The starting design is a 63-residue minibinder with two helices, set against a largely helical surface of the flagellar protein FlgN from Bacillaceae.

Target sequence: MQAEKLIQTLEKLLQLHQNLHKITLQKTESLKSENVEQIKELLKKEQMFLQAIKQIEAERIQETITFLGSEGDLTLSACIEKAKGEQKESLKVIAKEFKETMDKLKEANLLNRELTQQALQFVSISLDMLMPQESFTNYQRPDQNQTQTEKRRRSLFDSQV

Starting binder: QDIEETEEEAERVREIAEALEERLDELDDDDPYQRKLKKVGKEYLKVMLVNPTIELHKPRFKL

Computed backbone of the complex, before any changes:
């Protein structure tokens, strides 16, 4: 059985993940520099690549079923075991590059998540300085009912805190 | 298993983002500093809500 279609689809899928990794690295730099317009652009590109990956993965699954002749074990390792000659070697190279790319994507996405959380903590601190917040359970407009507002102000001013 | 844990985390992140966005919406758009803080904060919230790890870790990407 020929694996040519499966190999072509896997190469396309690998390229999409490699492009996504480049976008992910650009996100890191834009998050560090707080470049809002670049962040907007990179989010759109990221969504485009994720959508394309989803579509090509559906093709890859069907081509794997066809190549293996079963639906039991649909792993790339199973495809490598069945393949012979040059196609087997091509699949091995693709598998190695895919693992490396997925590891890099995981690392870059974790860093971007940490950077985003740190930036949002700074935003939260800035909000606290501009609009000091009372307890969530007791947040109300401080105008009409002075009793609740006065109780809250006393906690801020007195030894009760 | 891993997918369910990731989705639970995404739901918690959404709740945090909604609370923070509500505070950002209270900022004064006529104040240049507050307008900038709102713009920056809202964009970083979008980054936090878009989690590519969820899509990439779905079982269909088995190797």
């Amino acid at each position: 059985m020929q694996a040519e279609k499966l190999i072509q689809t896997l190469e396309k899928l690998l390229q999409l993940h490699q492009n996504l990794h480049k976008i992910t690295l650009q996100k890191t730099e834009s998050l560090k520099s707080e470049n809002v317009e670049q962040i907007k652009e990179l989010l759109k590109k990221e969504q485009m690549f994720l959508q394309a990956i989803k579509q090509i993965e559906a093709e890859r699954i069907q081509e794997t079923i066809t190549f293996l002749g079963s639906e039991g074990d649909l792993t790339l390792s199973a495809c490598i075991e069945k393949a012979k000659g040059e196609q087997k070697e091509s699949l091995k190279v693709i598998a190695k590059e895919f693992k490396e790319t997925m590891d890099k994507l995981k690392e870059a996405n974790l860093l971007n998540r940490e950077l985003t959380q740190q930036a949002l903590q700074f935003v939260s601190i800035s909000l606290d300085m501009l609009m000091p917040q009372e307890s969530f359970t007791n947040y109300q407009r401080p105008d009409q009912n002075q009793t609740q507002t006065e109780k809250r102000r006393r906690s801020l001013f007195d030894s009760q805190v | 298993q891993d997918i369910e844990e990731t989705e639970e985390e995404a739901e918690r992140v959404r709740e945090i983002a909604e609370a923070l966005e509500e505070r950002l919406d209270e900022l004064d758009d006529d104040d240049p500093y507050q307008r900038k803080l709102k713009k920056v904060g809202k964009e970083y919230l979008k980054v936090m809500l878009v989690n590519p790890t969820i899509e990439l870790h779905k079982p269909r990407f088995k190797l």

Binder L20 and L24 in the first helix, L27 in the following loop, and Y33 and L37 in the second helix gather around target L127 and L130. Further along, binder Y44 lies among target L31, I39, A119 and L120. Salt bridges join binder E9, R23 and K39 to target R113, D128 and E37, respectively.

All structures and binding outcomes here are computed, not measured. Each candidate is compared with its parent, the best design so far.

## Candidate 1: F61M

In the model, F61M appears to leave binding no better or worse. In the binder's C-terminal tail, the phenylalanine grazes target E57, and the methionine only brushes target R60. A few contacts appear along the second helix, but the parent stays.

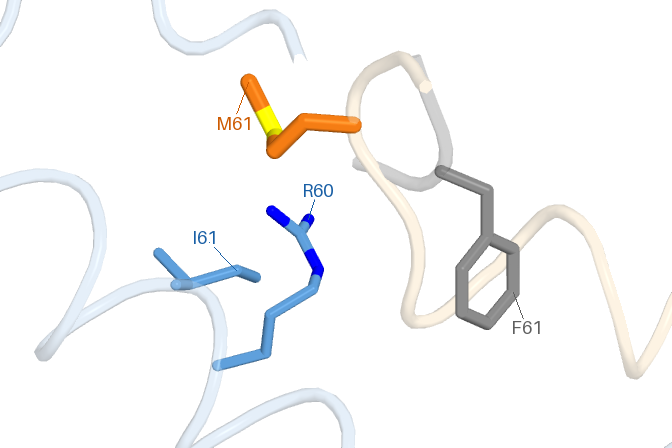
F61M near target R60 and I61, with the old side chain gray, the new one orange and target residues blue. Here and below, any dashes link polar atoms that lie close in one sampled model; only those that persist from model to model count as bonds in the text.

## Candidate 2: L20V and E26A

L20V and E26A together loosen the predicted grip. The shorter valine loses leucine's contact with target L127 and just reaches S124, while binder position 26 stays at the fringe of target M131. Lost hydrophobic packing is the likelier cause, though the mutations are not separated.

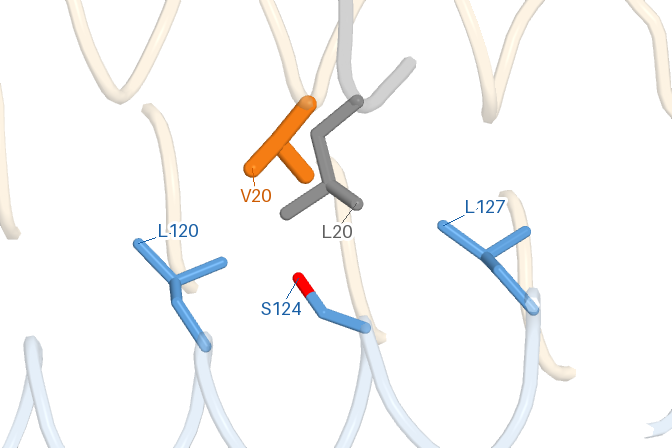
L20V with target L120, S124 and L127.

## Candidate 3: K62R

With K62R, predicted affinity is maintained. The tail lysine has no steady partner, whereas the arginine hydrogen-bonds to target S77. That bond uses the binder's backbone, so it says little about side-chain preference, and the mutation is not kept.

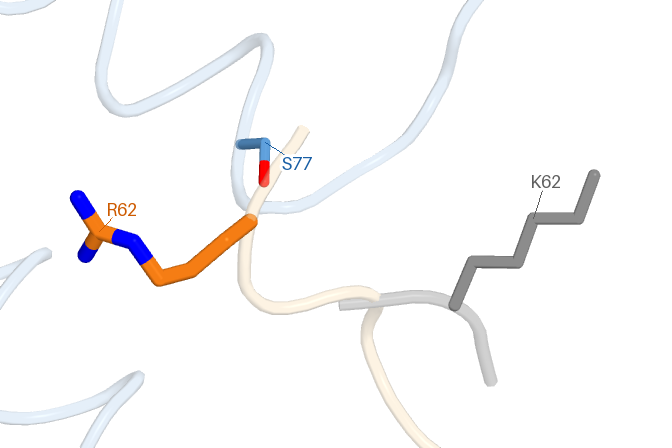
K62R with target S77.

## Candidate 4: R60Q

R60Q is probably neutral for modelled binding. At the end of the second helix, arginine rests against target E57, while glutamine only skims target R60 and L74. Small contact gains elsewhere may compensate, or the original contact may matter little.

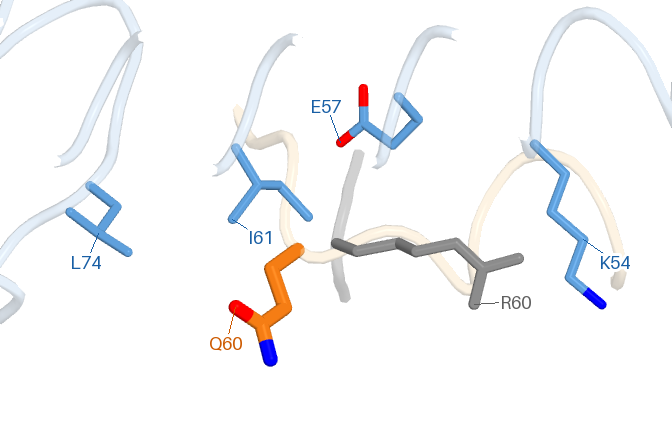
R60Q with target K54, E57, I61 and L74.

## Candidate 5: E26R and L37K

Introducing E26R and L37K brings a steep decline in predicted binding. Binder position 26 remains marginal to target M131. Binder L37, however, sits against target V123, S126 and L127, and lysine keeps only glancing contact with F122 and S126. A charge on this largely hydrophobic patch is the more plausible culprit.

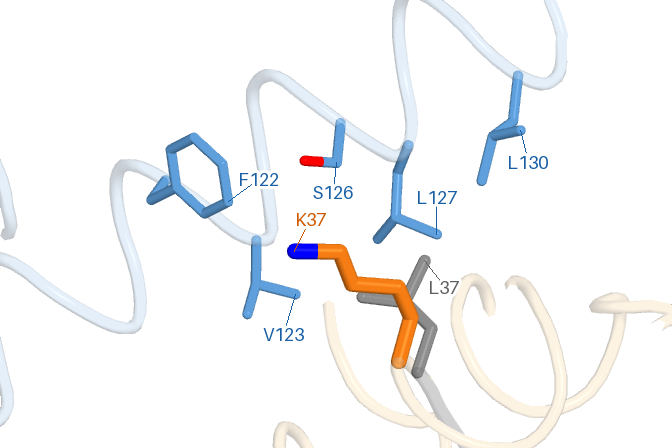
L37K with target F122, V123, S126, L127 and L130.

## Candidate 6: V50I

V50I appears to make no difference to computed binding. The second-helix valine hovers near target L43, E46 and Q47, and isoleucine's extra carbon brings it against L43. That modest hydrophobic gain does not displace the parent.

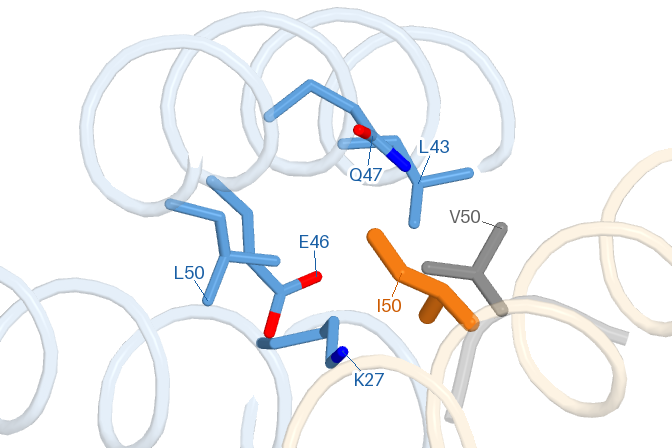
V50I with target K27, L43, E46, Q47 and L50.

## Candidate 7: E43G

E43G keeps the predicted grip as it was. The glutamate lies across target V36, I39 and K40, and glycine gives up most of that contact. Binder Y44 also loses target I39. The contacts do not explain why this costs so little.

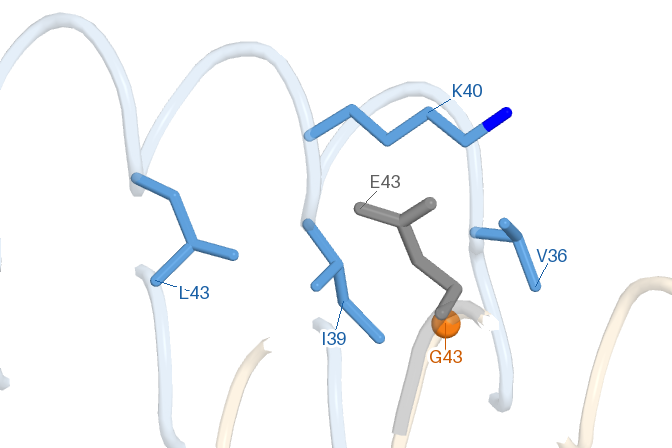
E43G with target V36, I39, K40 and L43.

## Candidate 8: V47E and L56F

With V47E and L56F, expected affinity holds level. Glutamate keeps valine's contacts with target L31, L43 and T116 and adds a salt bridge to K27, but sits near the like-charged E46. The phenylalanine trades target L50 for L20, M102 and L105. Gains and penalties may cancel, and neither mutation is retained.

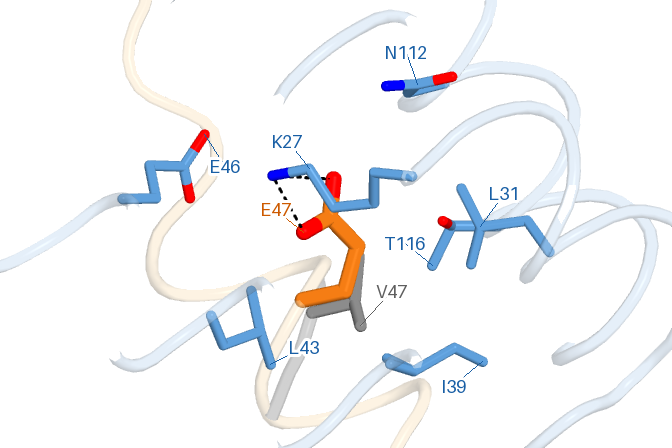
V47E with target K27, L31, L43, E46 and T116.

## Candidate 9: L56R

The model makes L56R a probably neutral change. Leucine's contact with target L50 goes, and arginine finds no stable partner. New contacts elsewhere, including a hydrogen bond from binder R23 to the backbone of target M131, may offset the loss.

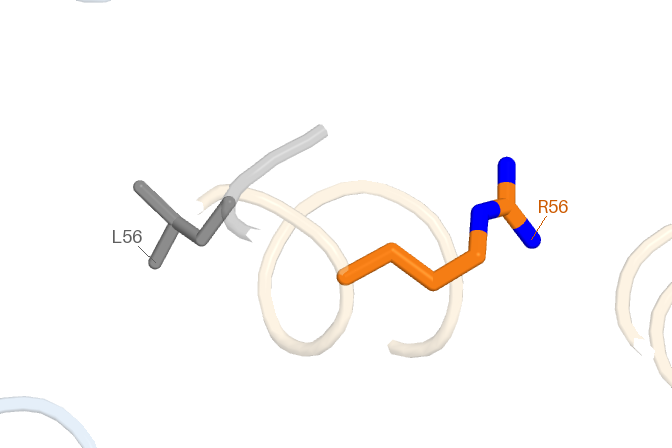
L56R, with no target residue close enough to draw.

## Candidate 10: V13I

V13I yields essentially no change in predicted binding. This first-helix valine has no consistent target contact, and isoleucine scarcely reaches target R113, so the position seems peripheral.

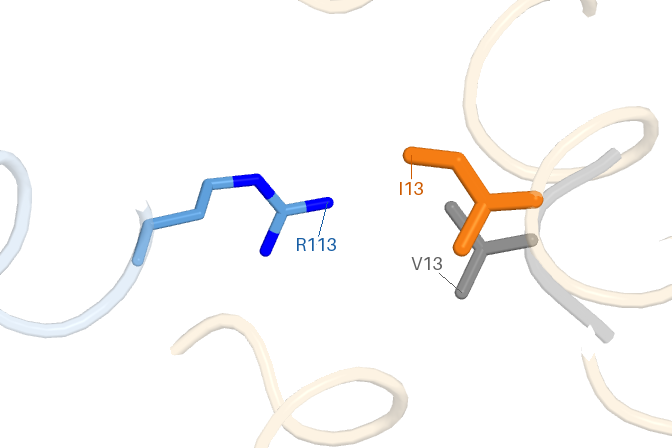
V13I with target R113.

## Candidate 11: P52A

In the model, P52A appears to make a better binder. Proline only brushes target L50 and alanine has no steady contact, so the benefit is probably indirect. Proline lacks the amide hydrogen that a helix uses for bonding, and alanine may let the second helix settle more regularly.

Binder V47 now meets target K27, binder V50 meets target E46, and binder R23 bonds to the backbone of target M131. Among the losses is binder Y44's hydrogen bond to the backbone of target L31. This candidate becomes the parent.

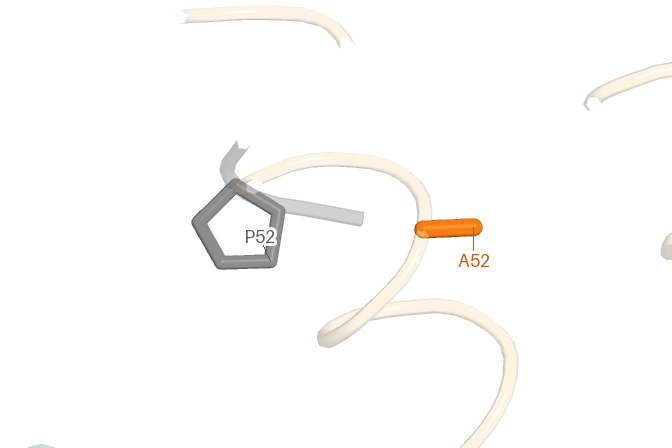
P52A, with no target residue near enough to show.

## Candidate 12: Y33W and V47F

Y33W and V47F loosen the predicted grip considerably. Tryptophan keeps tyrosine's contact with target L130, and phenylalanine adds target L31 and I39 to valine's K27, L43 and T116. Yet binder V40, Y44 and V50 lose target V36, I39 and E46, respectively. The ring at 47 may crowd its neighbours away, although the tryptophan could share the blame.

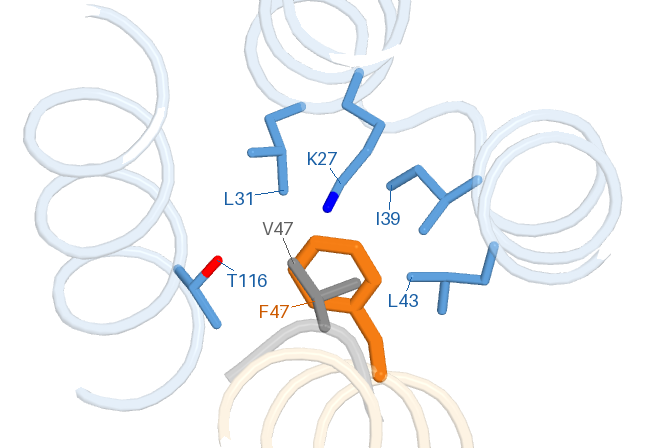
V47F with target K27, L31, I39, L43 and T116.

## Candidate 13: R23I and Y44I

With R23I and Y44I, computed affinity worsens. Binder I23 still touches target L127 but cannot make arginine's salt bridge to D128 or its hydrogen bond to M131. Binder I44 retains target A119 and L120 while losing L31 and I39, suggesting that it is too short to span the site. Either loss could contribute.

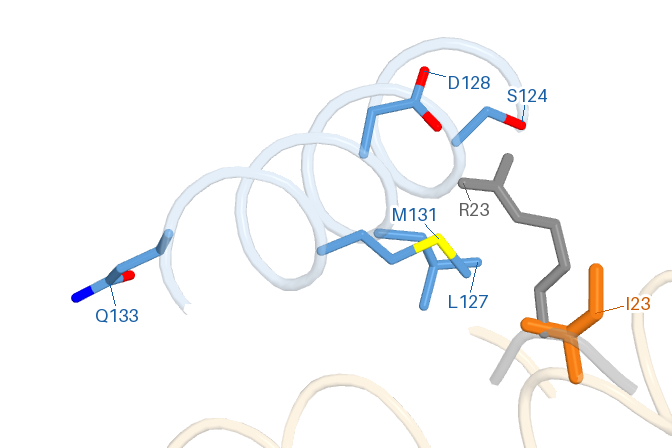
R23I with target S124, L127, D128, M131 and Q133.

## Candidate 14: E26K

E26K is probably neutral in the prediction. Glutamate leans on target M131, whereas lysine hardly reaches it, and binder R23 loses its bond there too. New contacts, such as binder T53 with target L50, may balance this. The parent is unchanged.

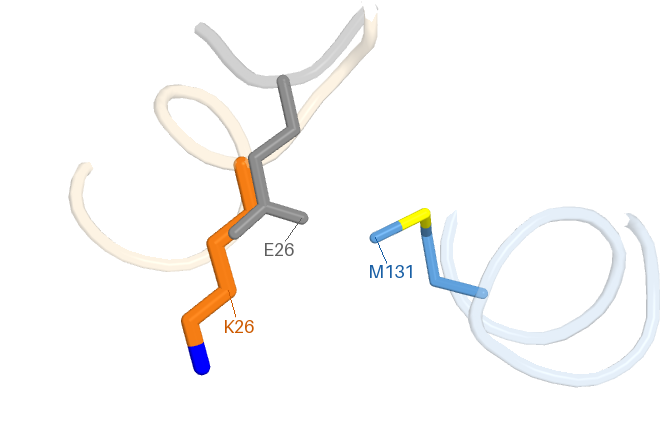
E26K with target M131.

## Candidate 15: Y44S and E55S

Making Y44S and E55S leads to a decline in modelled binding. Serine at 44 abandons target L31, I39, A119 and L120 for a faint contact with V123, and serine at 55 loses a salt bridge to target R113. The binder also shifts position, as might follow from removing an aromatic anchor, though neither mutation is tested alone.

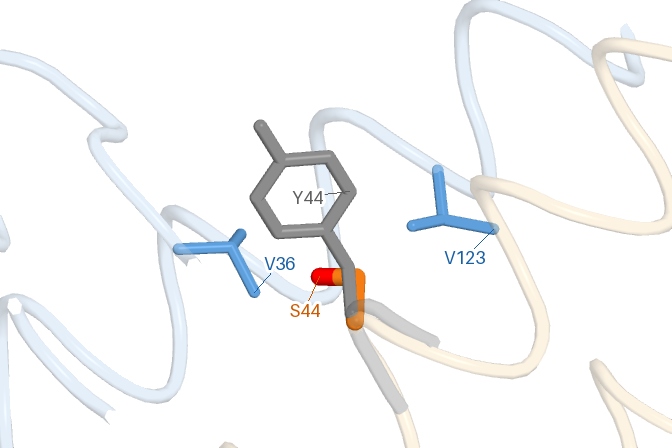
Y44S with target V36 and V123.

## Candidate 16: L37W and E43Y

In the model, L37W and E43Y appear to leave binding far worse. Tryptophan keeps target V123 and S126 and adds F122, while tyrosine keeps target V36 and K40. The losses lie elsewhere: binder R23's bond to target M131, and the contacts of binder Q34 and V40 with target L130 and V36. Extra bulk at either position may prop the surfaces apart.

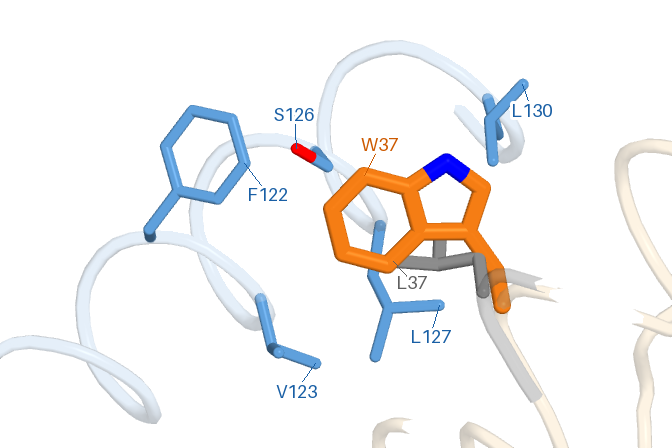
L37W with target F122, V123, S126, L127 and L130.

## Candidate 17: V47A and K58I

V47A and K58I tighten the predicted grip. Alanine keeps target L43 but releases K27 and T116. Late in the second helix, a lysine with no steady partner becomes an isoleucine nestled against target M102, L105 and K106. The pose shifts, and binder N51 exchanges hydrogen bonds with target K27 and T116 for bonds with N109.

The new hydrophobic contact is an attractive explanation, but the smaller residue at 47 may also allow the helix to reseat. Both mutations pass into the new parent.

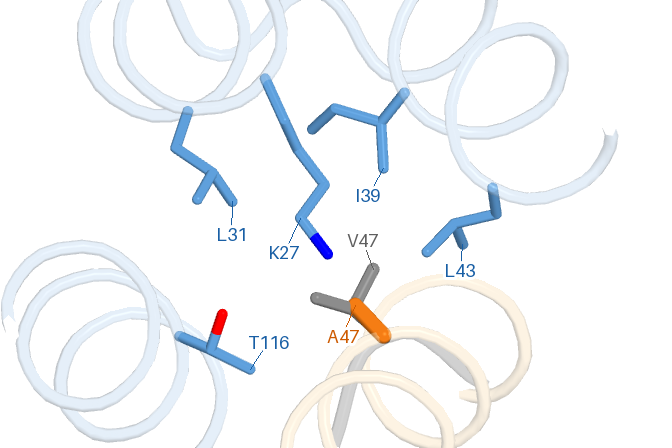
V47A with target K27, L31, I39, L43 and T116.

## Candidate 18: R23V and L63P

With R23V and L63P, predicted affinity stays about the same. Valine keeps nonpolar contact with target L127 but loses arginine's hydrogen bonds and its salt bridge to D128. In the tail, proline retains target L76 and gives up R60 and F98. These interactions seem dispensable in this parent, but neither mutation is adopted.

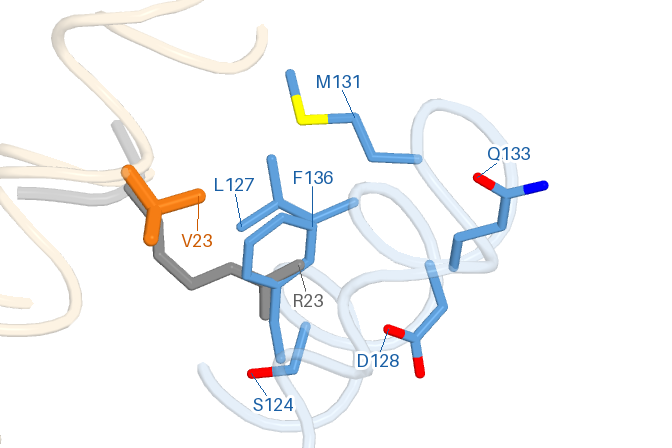
R23V with target L127, D128, M131 and Q133.

## What the predictions favor

The best design is candidate 17, which carries V47A, P52A and K58I. It is predicted to bind better than the start, with a confidently modelled interface.

Final binder: QDIEETEEEAERVREIAEALEERLDELDDDDPYQRKLKKVGKEYLKAMLVNATIELHIPRFKL

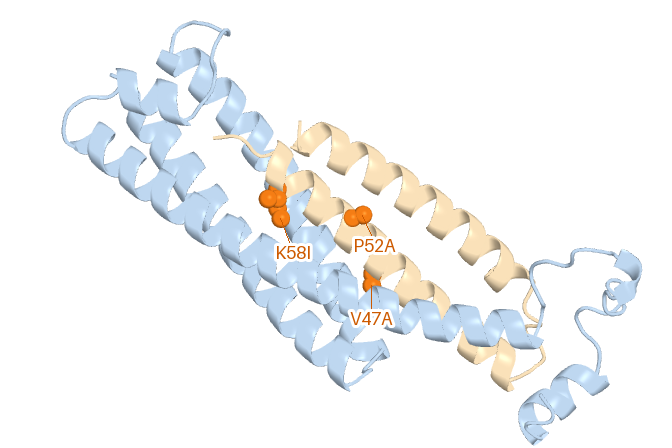
The final complex, with the target pale blue, the binder pale orange, and the V47A, P52A and K58I side chains as orange spheres.

The predictions favor hydrophobic contact in three regions. Binder L20, L24 and L27 cover target L127, with binder L37 beside them on target V123 and S126. Binder Y44 spans target L31, I39, A119 and L120, where the ring's reach seems to matter more than its original hydrogen bond. Binder I58 meets target M102 and L105, supported by binder I54 and F61.

Along the second helix, they favor alanine over proline at 52, and a small residue at 47 paired with an aliphatic one at 58. Binder N51 and E55 supply polar links to target N109 and R113, while the salt bridge from binder R23 looks optional.

They disfavor shortening binder L20 or Y44, putting lysine or tryptophan at 37, and putting phenylalanine at 47, although each warning comes from a paired mutation. A larger side chain that touches more of FlgN seems a poor trade when its neighbours lose their own contacts.